# Side-chain changes in a minibinder designed against Wohlfahrtiimonas TsaE

The target was the tRNA threonylcarbamoyladenosine biosynthesis protein TsaE from Wohlfahrtiimonas.

Target sequence: MEPKMIELHSEADTAEIARSLAALIQEFRHNSIKIYLSGDLGAGKTTFSKYFLTALGVTETIKSPTYTIIESYQAGDIAVDHIDLYRIHEEDLYDLGFLEDDHKVWLIEWPEKGGDSLPAPDLLLSLERDEFLTMHLLPETELGQQVLSALNV

Starting binder sequence: SVEELTVEELEEVAEELERLVEEEVPLEEVKEIVREVKKRVKNPLENPEVFPLLVRIIITRNDYEEAIERRRQ

Modelled complex:
């Protein structure tokens, strides 16, 4: 499986990649895909997430899950959980209830906090900020590789 | 067999736990309360009144534990 690296020189670049991924999920009718976002505070995870959810078809106000931990949305036929694990310990994961229903799109920020209790993602997006933002896209499953191979960047 | 906590009972636990943290009770007492709450909550994501209270209880314990760890460093 071959990772990709994308340079993001502006918020518009972040929005474009978020829209492209959302379009692929809709086009392939992937109602069940796990996308994990890693990166430090301020690296742009929440910005990407908002553009992605909007492009996927979420019409409600998109709320940050920083304090609520899980925000659930319905984008047409696609159910999405937007999850932020920053304030959660691995021992709490099963008690939150999202692991029992994986017929949804998962968009999880701070996946490393879940340790071994989180299943492998289909696609891991790593954000690093230096002079500009760099996104590393790592497929972890056949589905993740299919999505990444179709992504035109 | 353990009966589920009501929304009112969960709210009372959340408030009590916050008070106990302010009083700096031992972490193990806070952990035990959270452990007992977890046994008495089912399908929290499906209940919009329960889920925020469960999150509040868990985060109160986690923030307290991390604050204690920071003081030890």
């Amino acid at each position: 499986m071959e990772p990709k690296m994308i340079e993001l020189h502006s918020e518009a670049d972040t929005a474009e990649i978020a829209r492209s991924l959302a379009a692929l999920i809709q086009e392939f009718r992937h109602n069940s895909i796990k996308i994990y976002l890693s990166g430090d505070l301020g690296a742009g995870k929440t910005t990407f997430s908002k553009y992605f959810l909007t492009a996927l078809g979420v019409t409600e106000t998109i709320k940050s899950p920083t304090y609520t931990i899980i925000e659930s949305y319905q984008a047409g036929d696609i159910a999405v959980d937007h999850i932020d694990l920053y304030r959660i310990h691995e021992e709490d994961l099963y008690d939150l209830g999202f692991l029992e229903d994986d017929h949804k799109v998962w968009l999880i920020e701070w996946p490393e906090k879940g340790g071994d209790s989180l299943p492998a993602p289909d696609l891991l997006l790593s954000l690093e900020r230096d002079e500009f933002l760099t996104m590393h896209l790592l497929p972890e499953t056949e589905l993740g590789q299919q999505v990444l191979s179709a992504l035109n960047v | 067999s353990v009966e589920e906590l009501t929304v009112e009972e969960l709210e009372e636990v959340a408030e009590e736990l916050e008070r106990l943290v302010e009083e700096e009770v031992p972490l193990e007492e806070v952990k035990e309360i959270v452990r007992e709450v977890k046994k008495r909550v089912k399908n929290p994501l499906e209940n919009p009144e329960v889920f925020p209270l469960l999150v509040r209880i868990i985060i109160t314990r986690n923030d307290y534990e991390e604050a204690i760890e920071r003081r030890r460093q």

All structures and outcomes described here were predicted by computation, and none was measured experimentally.

## 1. Candidate K38->N

In the starting design, K38 in binder helix 2 formed salt bridges with target D92 and D95 and lay against D95. The change K38->N was classified as strongly affinity-reducing in the prediction, and the starting design remained the current lead.

N38 still touched D95 and hydrogen-bonded to it, but the salt bridges were gone, as were the links from binder R61 to target E91 and binder E66 to target H89. New contacts from binder P44, L45 and F51 to target L96, G97 and F98, respectively, did not compensate. A neutral amide was probably a poor substitute for a positive charge beside these aspartates.

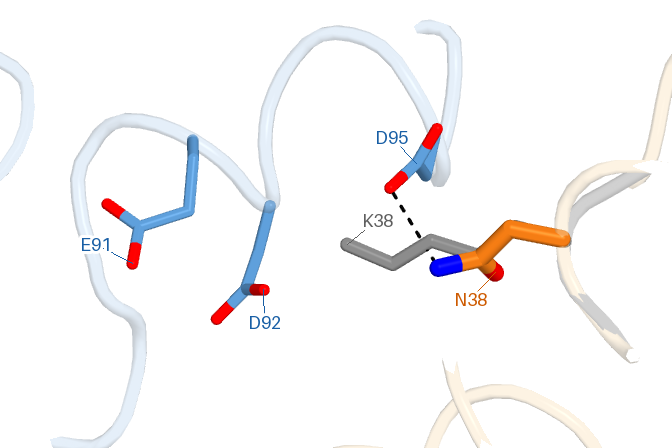
Binder change K38->N near target E91, D92 and D95, with the old side chain in gray, the new one in orange and target residues in blue. Only one of the repeated predictions is pictured each time, with dashes for its possible hydrogen bonds; only those that persist from model to model count as bonds in the text.

## 2. Candidate R61->E

R61, in binder helix 3, formed salt bridges with target E91 and D92. In the model, R61->E rendered the binder far less sticky toward the target, and it was not kept.

The candidate could not be placed reliably on the target. The charge reversal would have set a carboxylate against acidic residues, probably turning attraction into repulsion.

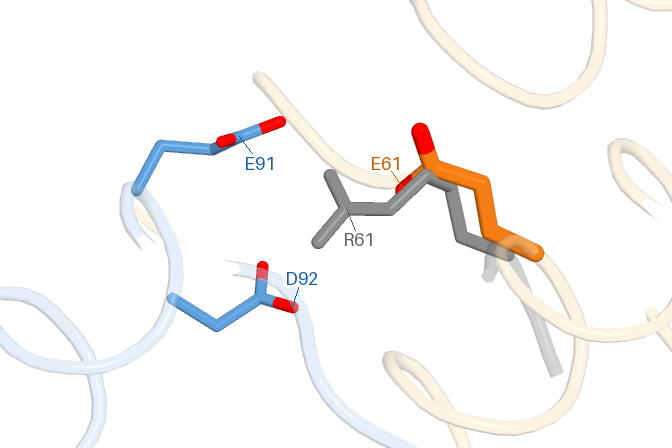
Binder change R61->E, shown with target E91 and D92.

## 3. Candidate E66->P

E66, further along binder helix 3, hydrogen-bonded to target H89. As a result of E66->P, predicted affinity was lost, and the current lead stood.

P66 made no consistent contact with the target, and binder R61 lost its salt bridge to target E91. Proline lacks both a polar side chain and a backbone amide hydrogen, so it may have disturbed the helix as well as removing the hydrogen bond.

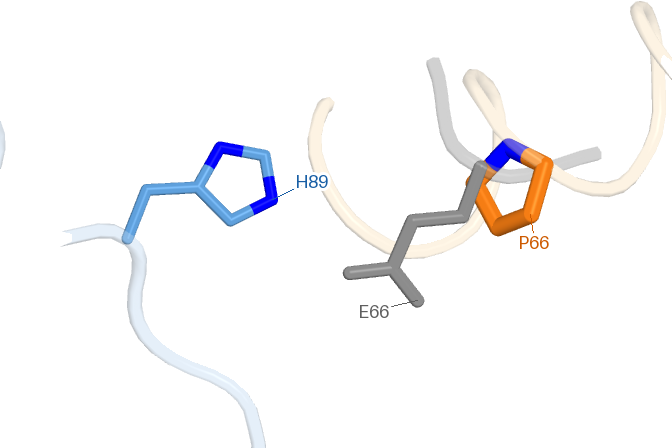
Binder change E66->P, shown with target H89.

## 4. Candidate I58->L

I58, in binder helix 3, rested against target D92. The candidate carrying I58->L was classed as strongly affinity-reducing by computation and was set aside.

No dependable bound arrangement emerged. Leucine matches isoleucine in size but branches one carbon further from the backbone, so the fit here may have depended on exact shape. The original contact alone did not explain so large an effect.

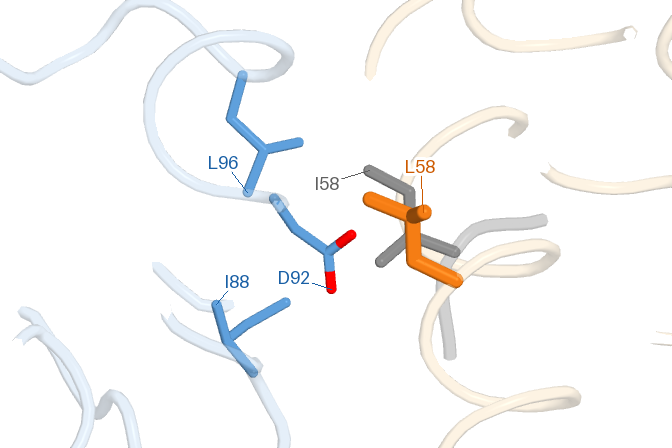
Binder change I58->L, shown with target I88, D92 and L96.

## 5. Candidate L54->F

L54, in binder helix 3, only grazed target D95. The change L54->F was predicted to make the binder stickier toward the target, and this candidate became the current lead.

F54 lay properly against D95. The larger, flat ring probably filled space that leucine had left open, covering more of the target while leaving the nearby salt bridges from binder K38 in place.

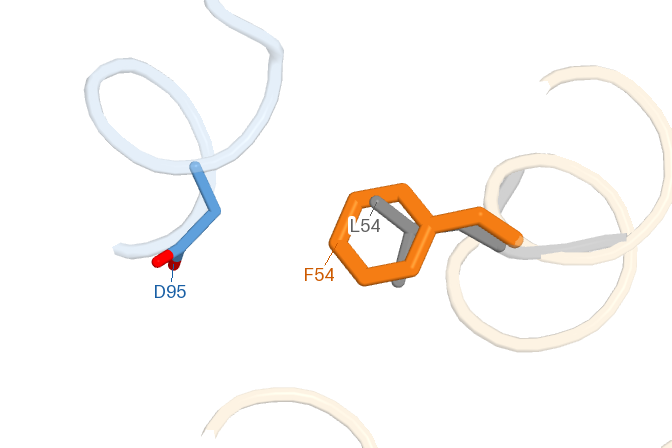
Binder change L54->F, shown with target D95.

## 6. Candidate N62->R

N62, in binder helix 3, hydrogen-bonded to the backbone of target R87 and to target H89 and D92, and also sat against H89. With N62->R, much of the predicted affinity was lost, and the current lead was unchanged.

The model gave no trustworthy placement for this binder. Asparagine can donate and accept hydrogen bonds at short reach, whereas arginine is long and its side chain only donates. It probably could not fit the same network, despite having a charge complementary to D92.

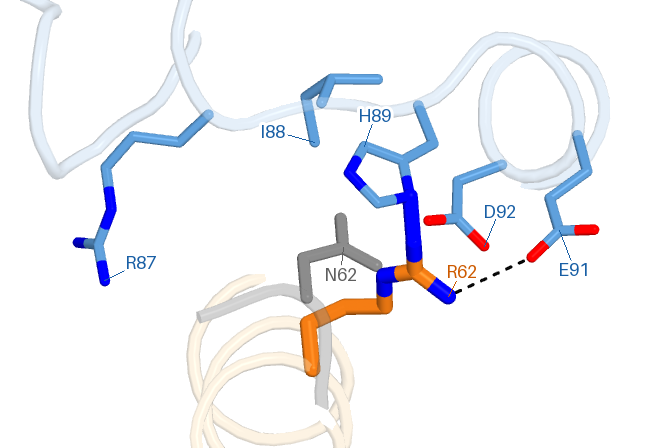
Binder change N62->R, shown with target R87, I88, H89, E91 and D92.

## 7. Candidate R61->K

Binder R61, paired with target E91 and D92, was next changed to lysine. R61->K was classified as affinity-enhancing in the prediction and joined L54->F in the current lead.

K61 kept the salt bridges to E91 and D92, and binder E65, one helical turn away, gained a hydrogen bond to target H89. Lysine preserved the charge that glutamate had reversed, and its smaller tip may have let neighboring side chains settle more favorably.

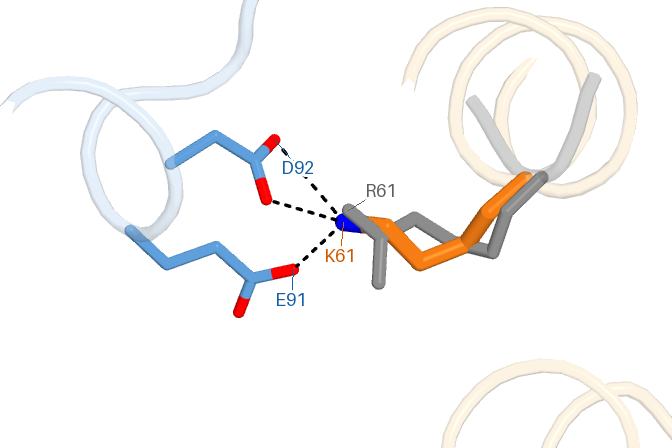
Binder change R61->K, shown with target E91 and D92.

## 8. Candidate N62->S

The change N62->S put a small hydroxyl side chain in place of the binder amide that bonded to target H89, D92 and the R87 backbone. It left the modelled binder far less sticky toward the target and was not carried forward.

S62 still touched H89 but made none of the hydrogen bonds. Serine was probably too short to span these partners. Together with the arginine result, this suggested that the site required a particular length and geometry as well as polarity.

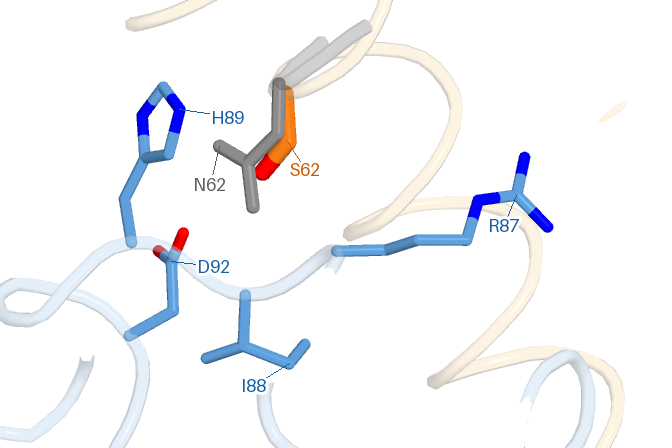
Binder change N62->S, shown with target R87, I88, H89 and D92.

## 9. Candidate K38->H

Binder K38, the helix 2 partner of target D92 and D95, was changed to histidine. K38->H brought a large loss of computed affinity, so lysine was retained.

Like asparagine, H38 touched D95 and hydrogen-bonded to it without forming salt bridges. An added contact between binder F54 and target L96 did not make up the difference. Histidine is shorter than lysine and mostly uncharged at neutral pH, which again pointed to the missing charge.

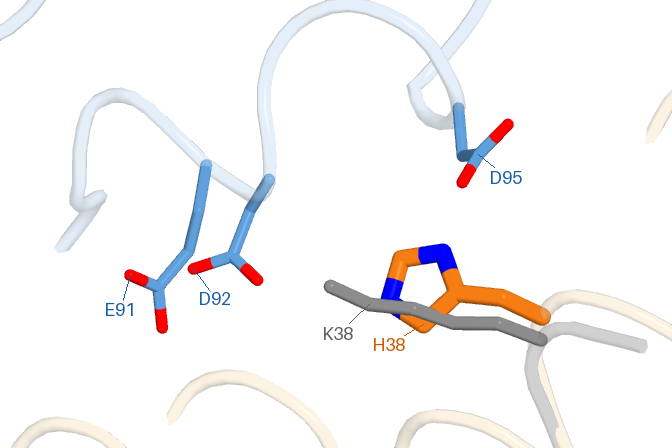
Binder change K38->H, shown with target E91, D92 and D95.

## 10. Candidate E66->D

The change E66->D shortened the binder side chain that hydrogen-bonded to target H89 by one methylene group. Its predicted classification was affinity-enhancing, and the current lead now carried L54->F, R61->K and E66->D.

D66 kept the hydrogen bond to H89 that proline had lost. No new contact accounted for the gain, although a shorter side chain may have given up less freedom of movement in making the same bond.

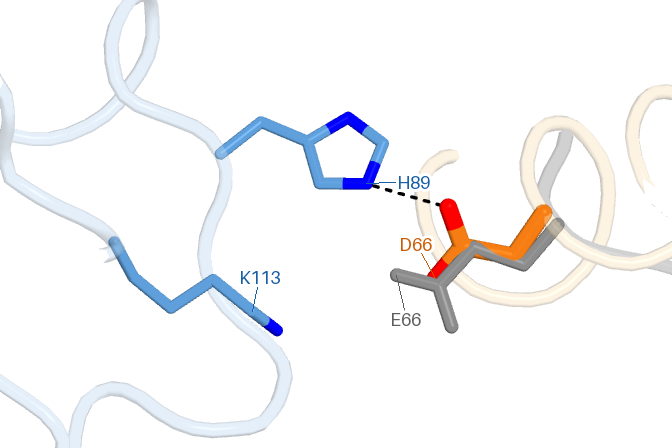
Binder change E66->D, shown with target H89 and K113.

## 11. Candidate E65->D

In the current lead, E65 of binder helix 3 lay against target H89 and hydrogen-bonded to it, while sitting close to the like charge of target E91. According to the model, E65->D made the binder about as sticky toward the target as before, and it was not adopted.

D65 stayed against H89, but both the hydrogen bond and the close approach to E91 disappeared. A lost attraction and a relieved repulsion may have roughly cancelled.

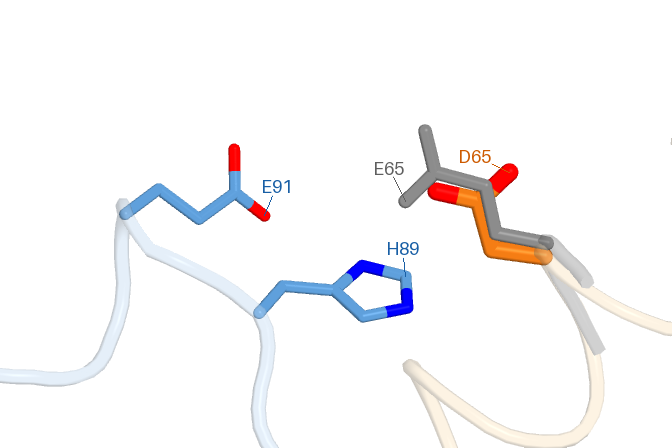
Binder change E65->D, shown with target H89 and E91.

## 12. Candidate F51->W

F51, in binder helix 3, made hydrophobic contact with target I70 and L96. As a result of F51->W, predicted affinity was neither appreciably gained nor lost, and phenylalanine stayed in the current lead.

W51 kept those contacts and added a hydrogen bond to the backbone of target T68. The patch appeared to accept either aromatic ring. The extra bond may have done little more than replace one otherwise made with water.

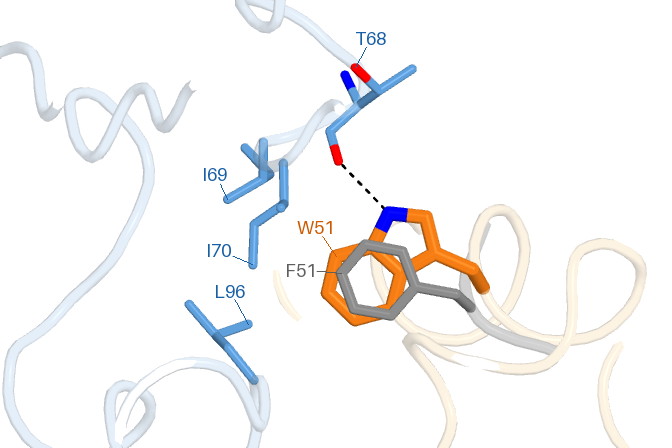
Binder change F51->W, shown with target T68, I69, I70 and L96.

## 13. Candidate N62->R

N62->R was applied again, now alongside F54, K61 and D66, with binder N62 still bonded to target H89, D92 and the R87 backbone. The computation classed it as strongly affinity-reducing, and the current lead was kept.

Once more, no reliable complex was obtained. The shorter neighbors at binder positions 61 and 66 had not made arginine acceptable, which suggested that the mismatch lay at position 62 itself.

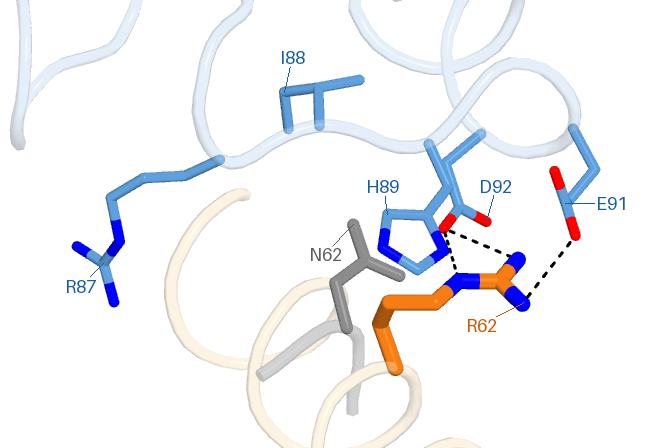
Binder change N62->R, shown with target R87, I88, H89, E91 and D92.

## 14. Candidate K61->D

Binder K61, which formed salt bridges with target E91 and D92, was changed to aspartate. K61->D rendered the binder far less sticky toward the target in the prediction and was discarded.

D61 held no stable contact with the target. With arginine and lysine both pairing here, and glutamate and aspartate both faring poorly, the sign of the charge was the likeliest explanation.

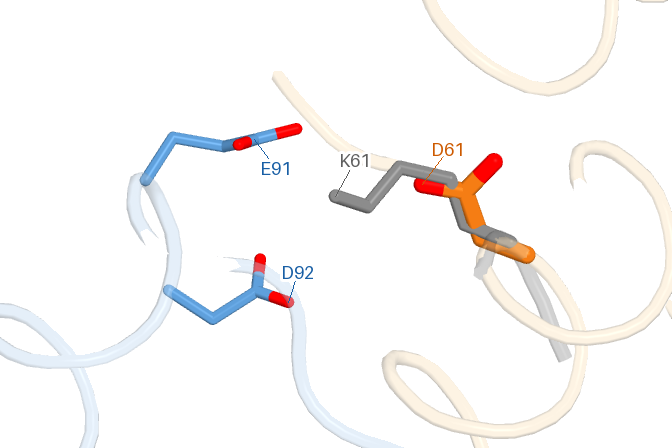
Binder change K61->D, shown with target E91 and D92.

## 15. Candidate E65->Q

E65->Q removed the charge from the binder side chain that touched and hydrogen-bonded to target H89 near target E91, while preserving its length. Modelled affinity was essentially neither gained nor lost, and E65 remained.

Q65 rested against H89 without the hydrogen bond and, being neutral, no longer opposed the charge of E91. As with aspartate, these effects may have balanced, or neither may have mattered much.

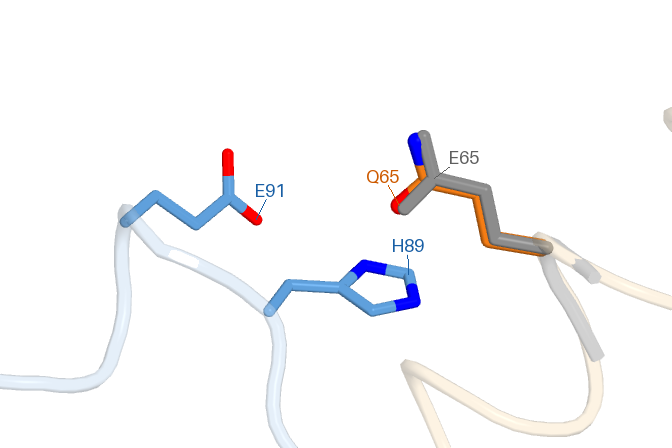
Binder change E65->Q, shown with target H89 and E91.

## 16. Candidate K38->V

K38->V placed a short, nonpolar side chain where the binder lysine had paired with target D92 and D95. The predicted classification was affinity-reducing, and the current lead stood.

V38 touched D95 but made no polar bond. The loss was milder than for asparagine or histidine, although those were compared with earlier leads and the contacts did not explain the difference. Every replacement removed the salt bridges, the probable common cause.

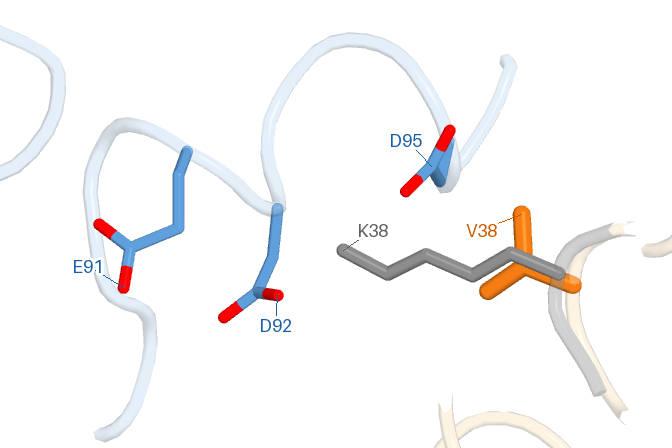
Binder change K38->V, shown with target E91, D92 and D95.

## Final design and preferences of the target

The best design combined L54->F, R61->K and E66->D. Its interface was modelled with confidence, and its predicted binding was far better than that of the starting design.

Final binder sequence: SVEELTVEELEEVAEELERLVEEEVPLEEVKEIVREVKKRVKNPLENPEVFPLFVRIIITKNDYEDAIERRRQ

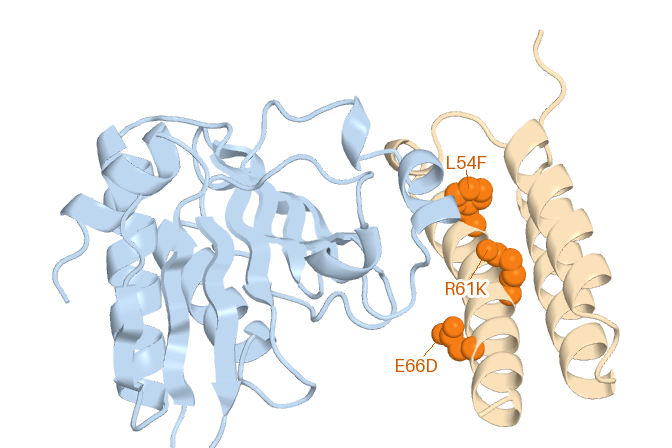
The whole final complex, with the target in pale blue, the binder in pale orange and the side chains that differ from the start as orange spheres.

The predictions favored positive charge facing the acidic helical patch of target E91, D92 and D95, supplied best by lysine at binder positions 38 and 61. Along the target loop bearing R87 and H89, they favored compact polar side chains: asparagine at binder position 62, which also reached target D92, and aspartate at 66. Binder D63 formed a salt bridge with target R87 but was never varied.

Among nonpolar binder residues, the predictions favored phenylalanine at 54 against target D95 and isoleucine at 58 against target D92. Binder position 51 accepted phenylalanine or tryptophan against target I70 and L96, and position 65 accepted glutamate, aspartate or glutamine. Binder L45, V55 and I59 covered a largely hydrophobic surface that included target I69, I70 and F98, although their preferences were untested.

The changes to avoid, according to the predictions, were loss of the charge at binder position 38, an acidic residue at 61, a longer or shorter replacement for N62, leucine at 58 and proline at 66.